# Designing a minibinder for a DUF7587 protein

The target is a DUF7587 domain-containing protein from Dothideomycetes.

Target sequence: MSTLPHLVYRVDYPTAQTTYNPSSGFRAKNQTTILSTTFTLKTTLIPHLTWATNRSSPFISVFSSKSHAEQWARHLSAQKGGMRCYVLTINTRMLGRGPVFRAEDWVGEVVEGGEGMGGRELTEWSWNHEGEYLIMYKIPKEAIVDELDVGGEDEVFRALGLE

Starting binder: GIYPIDTSDYGKPVEIDGKIVKLLSYTYVDEKDPDALYVVLEDKKTDRLLYYDAYIKGDTIYVIIPQ

Predicted starting complex, target first:
């Protein structure tokens, strides 16, 4: 059995589809989907977990591993010429009634919906979603308890050991 | 009524209130009441998602089902 982690982490950056608003937190693109059945839950999760761009998702992805989030943020910053990224720390005790789903519980459903996936792709899929949780609708600003500034010129110097 | 589900039974079929359900999600809802939860259950017979307030003590979630 796994419990909902106390802290989860999300990378934020200027061109993200789900953007951080300092006065309200994060809001998912889709605020209107209602999950009344397991079928609706599956058909909503699959497009989100497959990064489908033709559907707006009611979920906000977060990760339980701070180090994984930091590594991803540094990678993204480097790819975008030192773009500043932020690793936000989220207290899951302050999310409110928006349900939270563990992505790994649904990876098998994604494989069945993603016809043609091979064994290597399934393994990468499982690892890419390890520690991923899906917060529905919003993350209130009060739940965001820390912010790590990653990227930019200062981070490049720090990574090289020059500071 | 109030019905217990052990956190170890997360995602497993259990019987409460005459229904076979699976606990799919629980979230904390109130910083001022750190035991207060909101839960999502799957009703295994109907495939519907059921949403209830709950509270946690130790490893047990107590689901509050209005009569």
């Amino acid at each position: 059995m796994s419990t909902l982690p106390h802290l989860v982490y999300r990378v934020d950056y200027p061109t993200a589809q789900t953007t951080y608003n300092p006065s309200s937190g994060f809001r998912a693109k889709n605020q209107t989907t209602i999950l009344s059945t397991t079928f609706t839950l599956k058909t909503t999760l699959i497009p989100h977990l497959t990064w489908a761009t033709n559907r707006s998702s009611p979920f906000i992805s977060v990760f339980s591993s701070k180090s994984h989030a930091e590594q991803w943020a540094r990678h993204l910053s480097a790819q975008k010429g030192g773009m500043r990224c932020y690793v936000l720390t989220i207290n899951t005790r302050m999310l409110g009634r928006g349900p939270v789903f563990r992505a790994e519980d649904w990876v098998g459903e994604v494989v069945e919906g993603g016809e043609g996936m091979g064994g290597r792709e399934l393994t990468e899929w499982s690892w890419n979603h390890e520690g991923e949780y899906l917060i529905m609708y919003k993350i209130p600003k009060e739940a965001i308890v820390d912010e790590l500034d990653v990227g930019g010129e200062d981070e490049v110097f720090r990574a090289l050991g020059l500071e | 009524g109030i019905y217990p589900i052990d956190t170890s039974d997360y995602g497993k079929p259990v019987e409460i209130d005459g229904k076979i359900v699976k606990l799919l999600s629980y979230t904390y809802v109130d910083e001022k009441d750190p035991d207060a939860l909101y839960v999502v259950l799957e009703d295994k017979k109907t495939d519907r998602l059921l949403y209830y307030d709950a509270y946690i003590k130790g490893d047990t979630i107590y689901v509050i089902i209005p009569q």

Every complex here is modeled, and every binding outcome is a prediction rather than a measurement.

## Around the target's Leu35 and Thr38

The binder's Leu49 packs against target Leu35, Ser36, Thr37 and Leu41, while its Asp53 forms a salt bridge with target Arg97. What do the swaps Leu49Glu and Asp53Leu do? The mutant is far inferior by the score and has no reliable pose. Burying a charge and removing a salt bridge could each be costly.

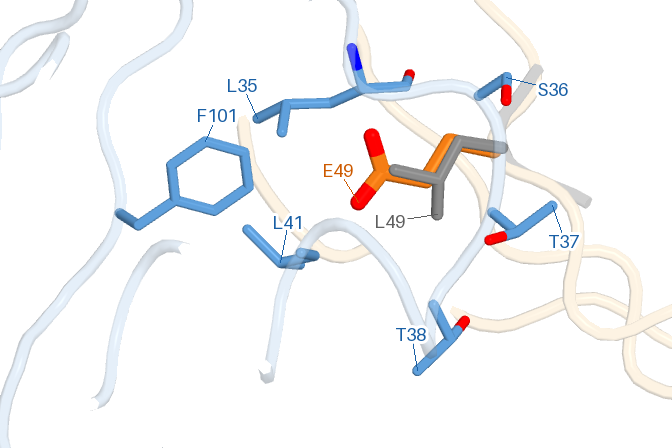
Leu49Glu overlaid on the earlier pose near target Leu35 and Leu41, with the old side chain gray, the new orange and target residues blue. These views use one predicted model apiece and draw its polar contacts as dashes; the text counts only contacts that most of the models share.

How does Leu49Ile fare with Ser8Lys, Tyr26Gln and Thr27Asn, where the old residues respectively graze target Met1, touch Thr3 and touch Val100? The score is about level, so the starting design remains the incumbent, the best so far. Ile49 keeps the backbone hydrogen bond to target Ser36, and Asn27 bonds to the Gly96 and Arg97 backbone, perhaps offsetting looser packing at binder position 26.

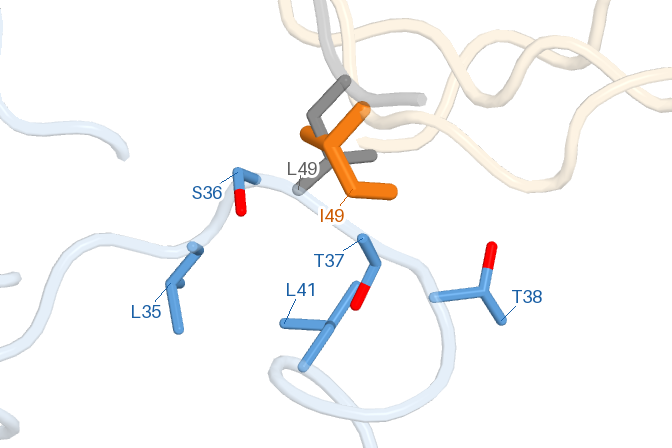
Leu49Ile beside target Leu35 to Thr38 and Leu41.

Binder Val29 rests on target Gly96 and Arg97, Lys45 has no steady partner, and Tyr51 bonds to the target's Leu35 backbone and touches Pro99. What about Val29Ile, Lys45Glu and Tyr51His? The score hardly moves. Ile29 retains the packing and His51 the hydrogen bond, which probably explains the tie.

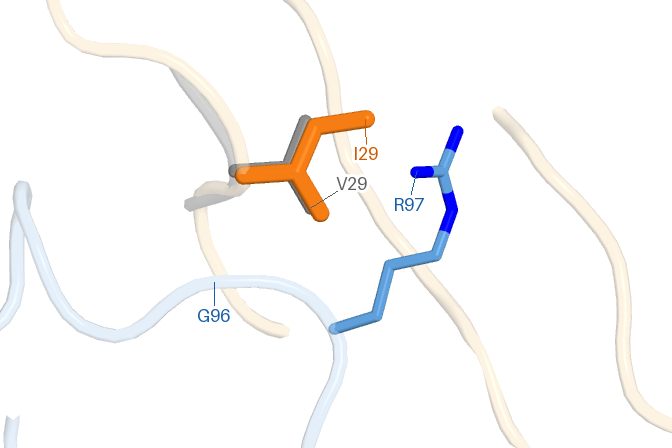
Val29Ile beside target Gly96 and Arg97.

Binder Ser25 hydrogen-bonds to the target's Val100 backbone, and Glu42 to target Thr38. What follows from Ser25Val and Glu42Asp, joined by Tyr26Trp and Leu49Trp? This mutant is inferior by the score, and its placement is uncertain. Valine lacks serine's hydroxyl, aspartate has less reach than glutamate, and tryptophan may crowd leucine's site.

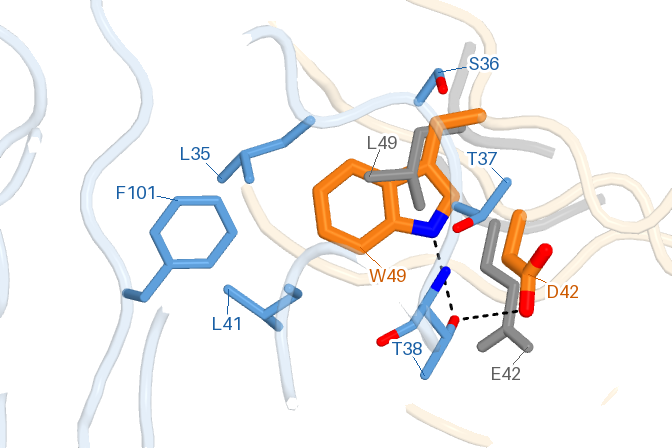
Leu49Trp and Glu42Asp near target Leu35, Thr38 and Leu41.

## Along the target's Gly96 to Phe101

Binder Tyr38 leans on target Arg97, Asp47 pairs backbones with target Thr38, and Ser25 touches target Phe101 as well as Val100. What happens with Ser25Lys, Tyr38Phe and Asp47Val? The result is far inferior by the score, with no dependable pose. A long lysine may not fit serine's space, though its effect is not isolated.

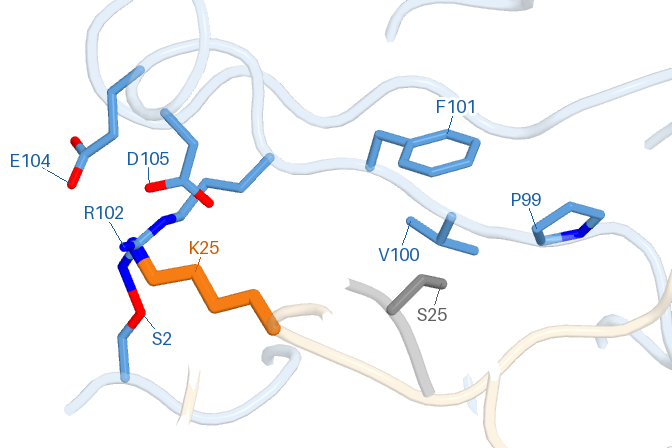
Ser25Lys overlaid on the earlier pose near target Val100, Phe101 and Arg102.

How do Thr27Gln, Glu42Trp and Tyr51Phe compare with the residues that meet target Val100, Thr38 and Leu35? By the score, they are inferior. Gln27 gains bonds to the target backbone at Gly96, Gly98 and Val100, but Trp42 and Phe51 each lose a hydrogen bond, and binder Val29 leaves target Arg97. The losses may outweigh the gains.

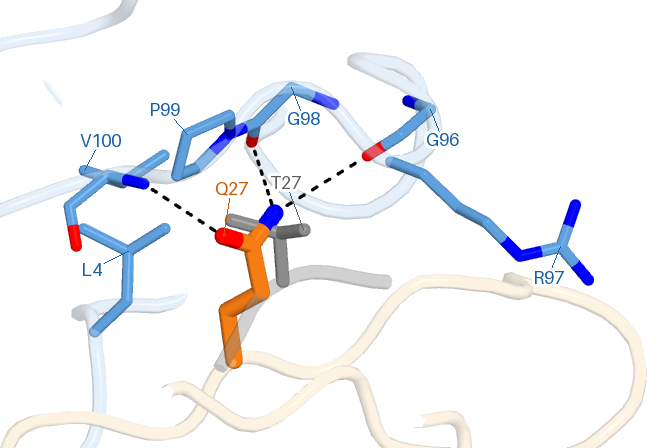
Thr27Gln beside target Leu4 and Gly96 to Val100.

Binder Tyr10 brushes target Met1, Arg102 and Asp105, and Glu31 lies against target Met94. What comes of Tyr10Ile, Glu31Tyr and Leu49His? The score marks the mutant far inferior, and no clear pose emerges. A polar ring plausibly suits the target's Leu35 and Leu41 less well than leucine does.

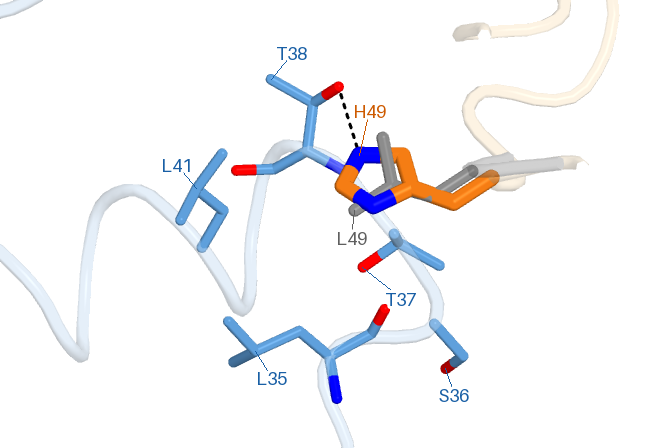
Leu49His near target Leu35 to Thr38 and Leu41.

Binder Thr27 covers target Val100, Arg48 skims target Ser36 and Thr37, and Ile65 has no lasting contact. Do Thr27Arg, Arg48Lys and Ile65Pro matter? The score is essentially unchanged. Arg27 bonds to the target backbone at Thr92, Gly96 and Gly98, while binder Val29 loses its packing, so the changes may cancel.

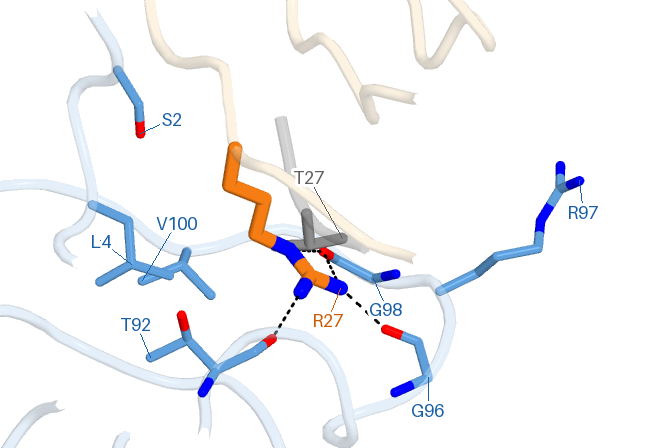
Thr27Arg near target Leu4, Thr92, Gly96, Gly98 and Val100.

Binder Leu24 sits against target Trp106. What if Leu24Ala joins Tyr26Phe, Glu42Lys and Leu49Arg, at positions facing target Thr3, Thr38 and Leu41? The mutant proves far inferior by the score and lacks a trustworthy pose. Alanine offers the tryptophan little surface, and arginine puts charge into a greasy site, so either could contribute.

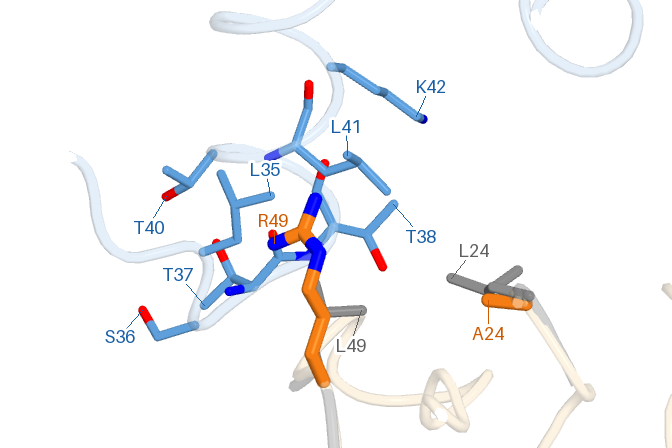
Leu49Arg and Leu24Ala overlaid on the earlier pose, with target Leu35 to Thr38 and Leu41.

Binder Thr27 and Tyr38 touch target Val100 and Arg97, while Glu42 and Arg48 lie by target Ser36 to Thr38. How do Thr27Ile, Tyr38Ile, Glu42Tyr and Arg48Tyr fare? They are far inferior by the score, leaving the pose unresolved. Possibly isoleucine suits the target's exposed backbone less well than a polar residue at binder position 27.

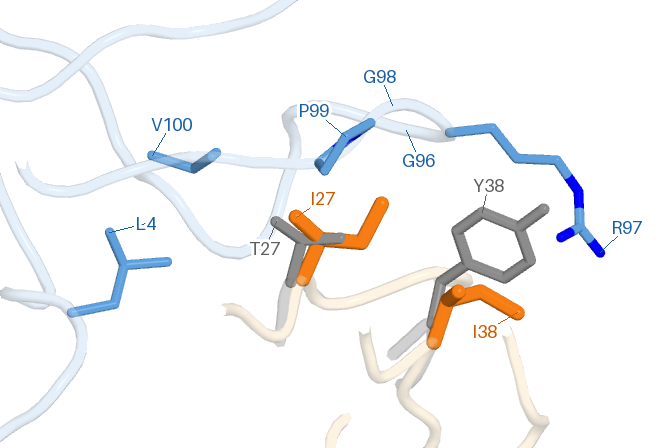
Thr27Ile and Tyr38Ile near target Leu4 and Gly96 to Val100.

## The binder's loops and flanking strands

Binder Tyr10 grazes target Asp105, Val29 touches Gly96 and Arg97, and Glu42 bonds to Thr38. What do Tyr10Lys, Val29Trp and Glu42Thr bring? The score shows a near tie. Lys10 forms a salt bridge with target Asp105 and Trp29 keeps valine's partners, perhaps compensating for Thr42, which scarcely reaches target Thr38.

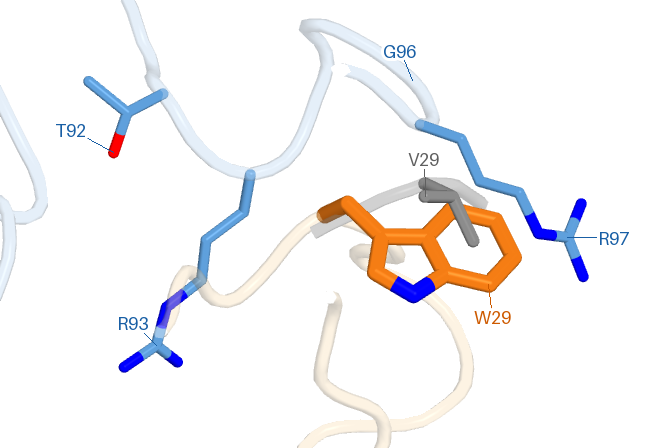
Val29Trp near target Thr92, Arg93, Gly96 and Arg97.

Binder Ser8 and Asp30 lightly touch target Met1 and Arg93. What results from Ser8Asp and Asp30Glu, with Ser25Glu and Glu42Tyr at two hydrogen-bonding positions? The mutant is inferior by the score, with no convincing pose. Every replacement of Ser25 has accompanied a lost pose, suggesting that its small hydroxyl side chain matters.

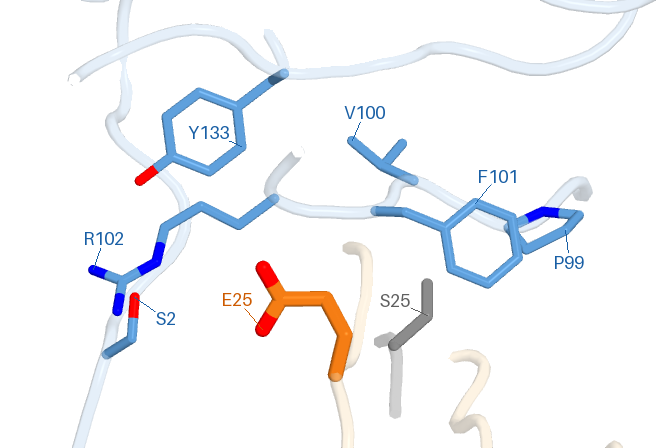
Ser25Glu near target Pro99 to Arg102.

Binder Gly11 and Ile16 have no steady partners, Glu31 touches target Met94, and Arg48 skims Ser36 and Thr37. What about Gly11Leu, Ile16Leu, Glu31Asp and Arg48Lys? This mutant is superior by the score and becomes the incumbent, carrying all four swaps forward. Leu11 and its neighbor Tyr10 now pack on target Asp105, while Asp31 keeps Met94. The added surface may help, although no swap is tested alone.

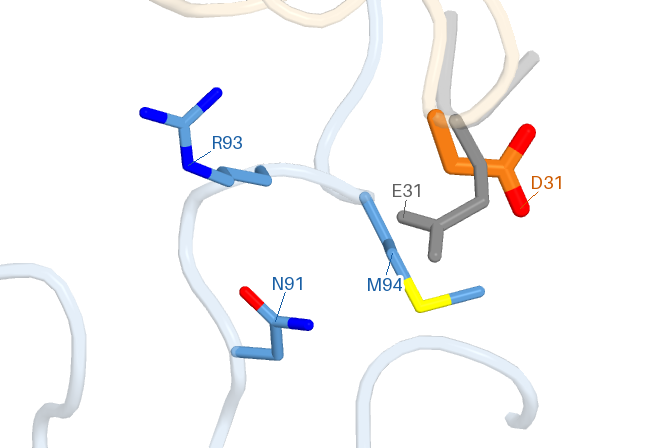
Glu31Asp beside target Asn91, Arg93 and Met94.

Binder Glu42 and Tyr51 still bond to target Thr38 and Leu35, and Ile64 has no steady contact. How do Glu42Trp, Tyr51His and Ile64Leu compare? The score rates them inferior to the new incumbent. His51 keeps its bond, but target Thr38 loses its hydrogen bonds to binder positions 42 and 47. Since His51 was tolerated earlier, bulky Trp42 is the likelier cause.

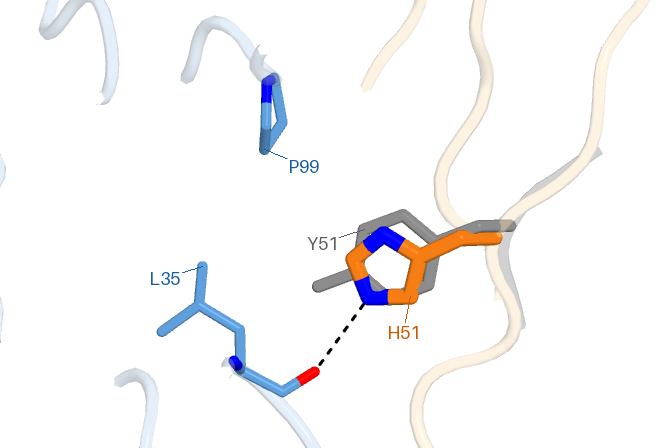
Tyr51His beside target Leu35 and Pro99.

## The target's N-terminus and Arg97 loop

Binder Glu15 makes no steady contact, Thr27 touches target Val100, and Val29 touches Gly96 and Arg97. What do Glu15Asp, Thr27Asn and Val29Ile achieve together? Superior by the score, this mutant takes over as incumbent. Asn27 bonds to target Ser2 and the Thr92 backbone and packs on Leu4 and Val100. Binder Ile29 and Tyr26 gain backbone bonds to target Gly96 and Thr3. Asn27 and Ile29 each appeared in a tie before, so their benefit probably depends on context.

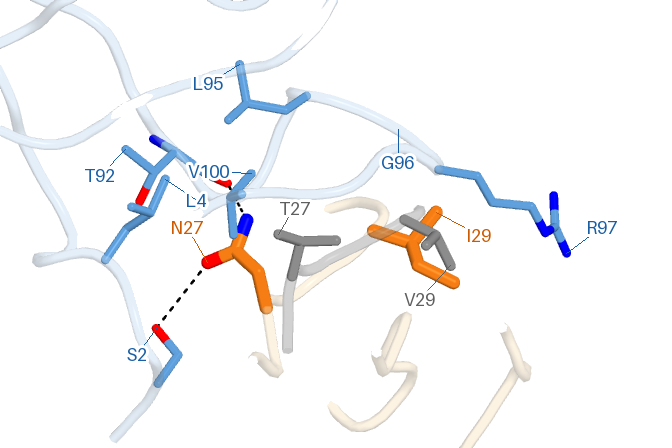
Thr27Asn and Val29Ile among target Ser2, Leu4, Thr92, Gly96, Arg97 and Val100.

Binder Tyr26 and Tyr28 now engage the target's first residues, Tyr38 covers Arg97 to Pro99, and Lys48 grazes Ser36 and Thr37. What happens with Tyr26Arg, Tyr28Phe, Tyr38Arg and Lys48Ile? The score stays about even. Arg26 bonds to target Thr3, and Phe28 packs on Leu4, Thr92 and Arg93. These contacts may balance the like charges of binder Arg38 and target Arg97.

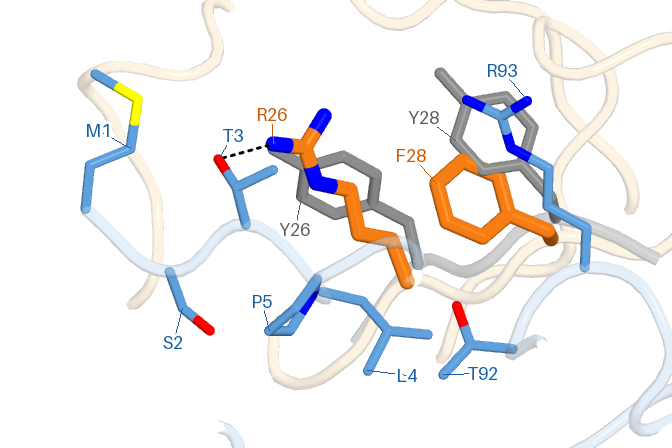
Tyr28Phe and Tyr26Arg near target Met1 to Pro5, Thr92 and Arg93.

Binder Tyr38 lies across target Arg97 to Pro99, and Tyr51 touches Pro99 and bonds to the Leu35 backbone. What about Tyr38Phe with Tyr51Asp? The pair is superior by the score and is kept. Phe38 preserves the packing, while Asp51 has no steady partner, so the contacts do not explain the gain.

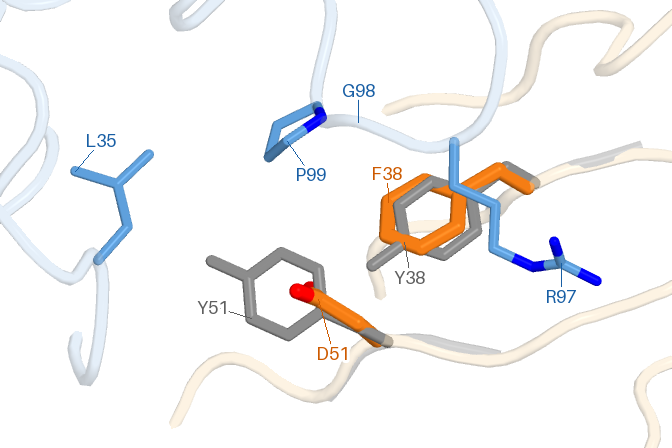
Tyr38Phe and Tyr51Asp near target Leu35 and Arg97 to Pro99.

## The whole interface

This incumbent is the best design overall, far superior to the start by the score, with a confidently predicted interface.

Final binder: GIYPIDTSDYLKPVDLDGKIVKLLSYNYIDDKDPDALFVVLEDKKTDKLLDYDAYIKGDTIYVIIPQ

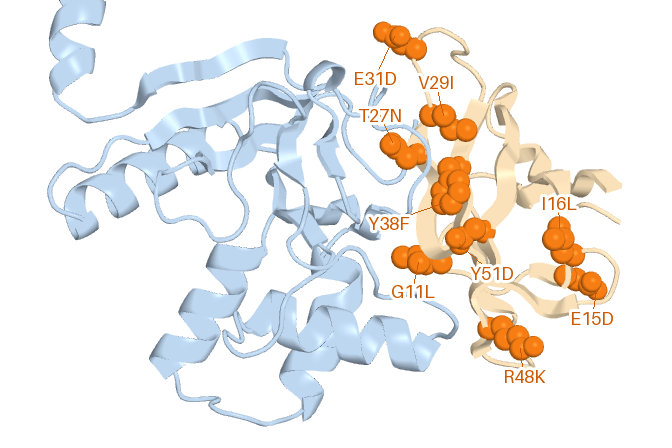
The final complex, with the target pale blue, the binder pale orange and side chains that differ from the start as orange spheres.

The predictions favor a binder whose residues 24 to 31 run along the target, with Leu24 on target Trp106, a small Ser25 bonding to Val100, and backbone bonds to Thr3, Arg93 and Gly96. Binder position 27 suits a polar side chain, preferably asparagine alongside Ile29. Phe38 covers target Arg97 to Pro99, Asp53 pairs with Arg97, and Tyr10 and Leu11 meet Asp105.

On the other flank, the models favor leucine or isoleucine at binder position 49, with positions 47 and 49 pairing backbones with target Thr38 and Ser36. Glu42 supplies a further bond to Thr38, though threonine is tolerated, and position 51 needs no steady contact. The swaps to avoid appear to be charged or aromatic residues at 49, aromatic rings at 42 and larger side chains at 25, bearing in mind that each was tried only alongside other changes.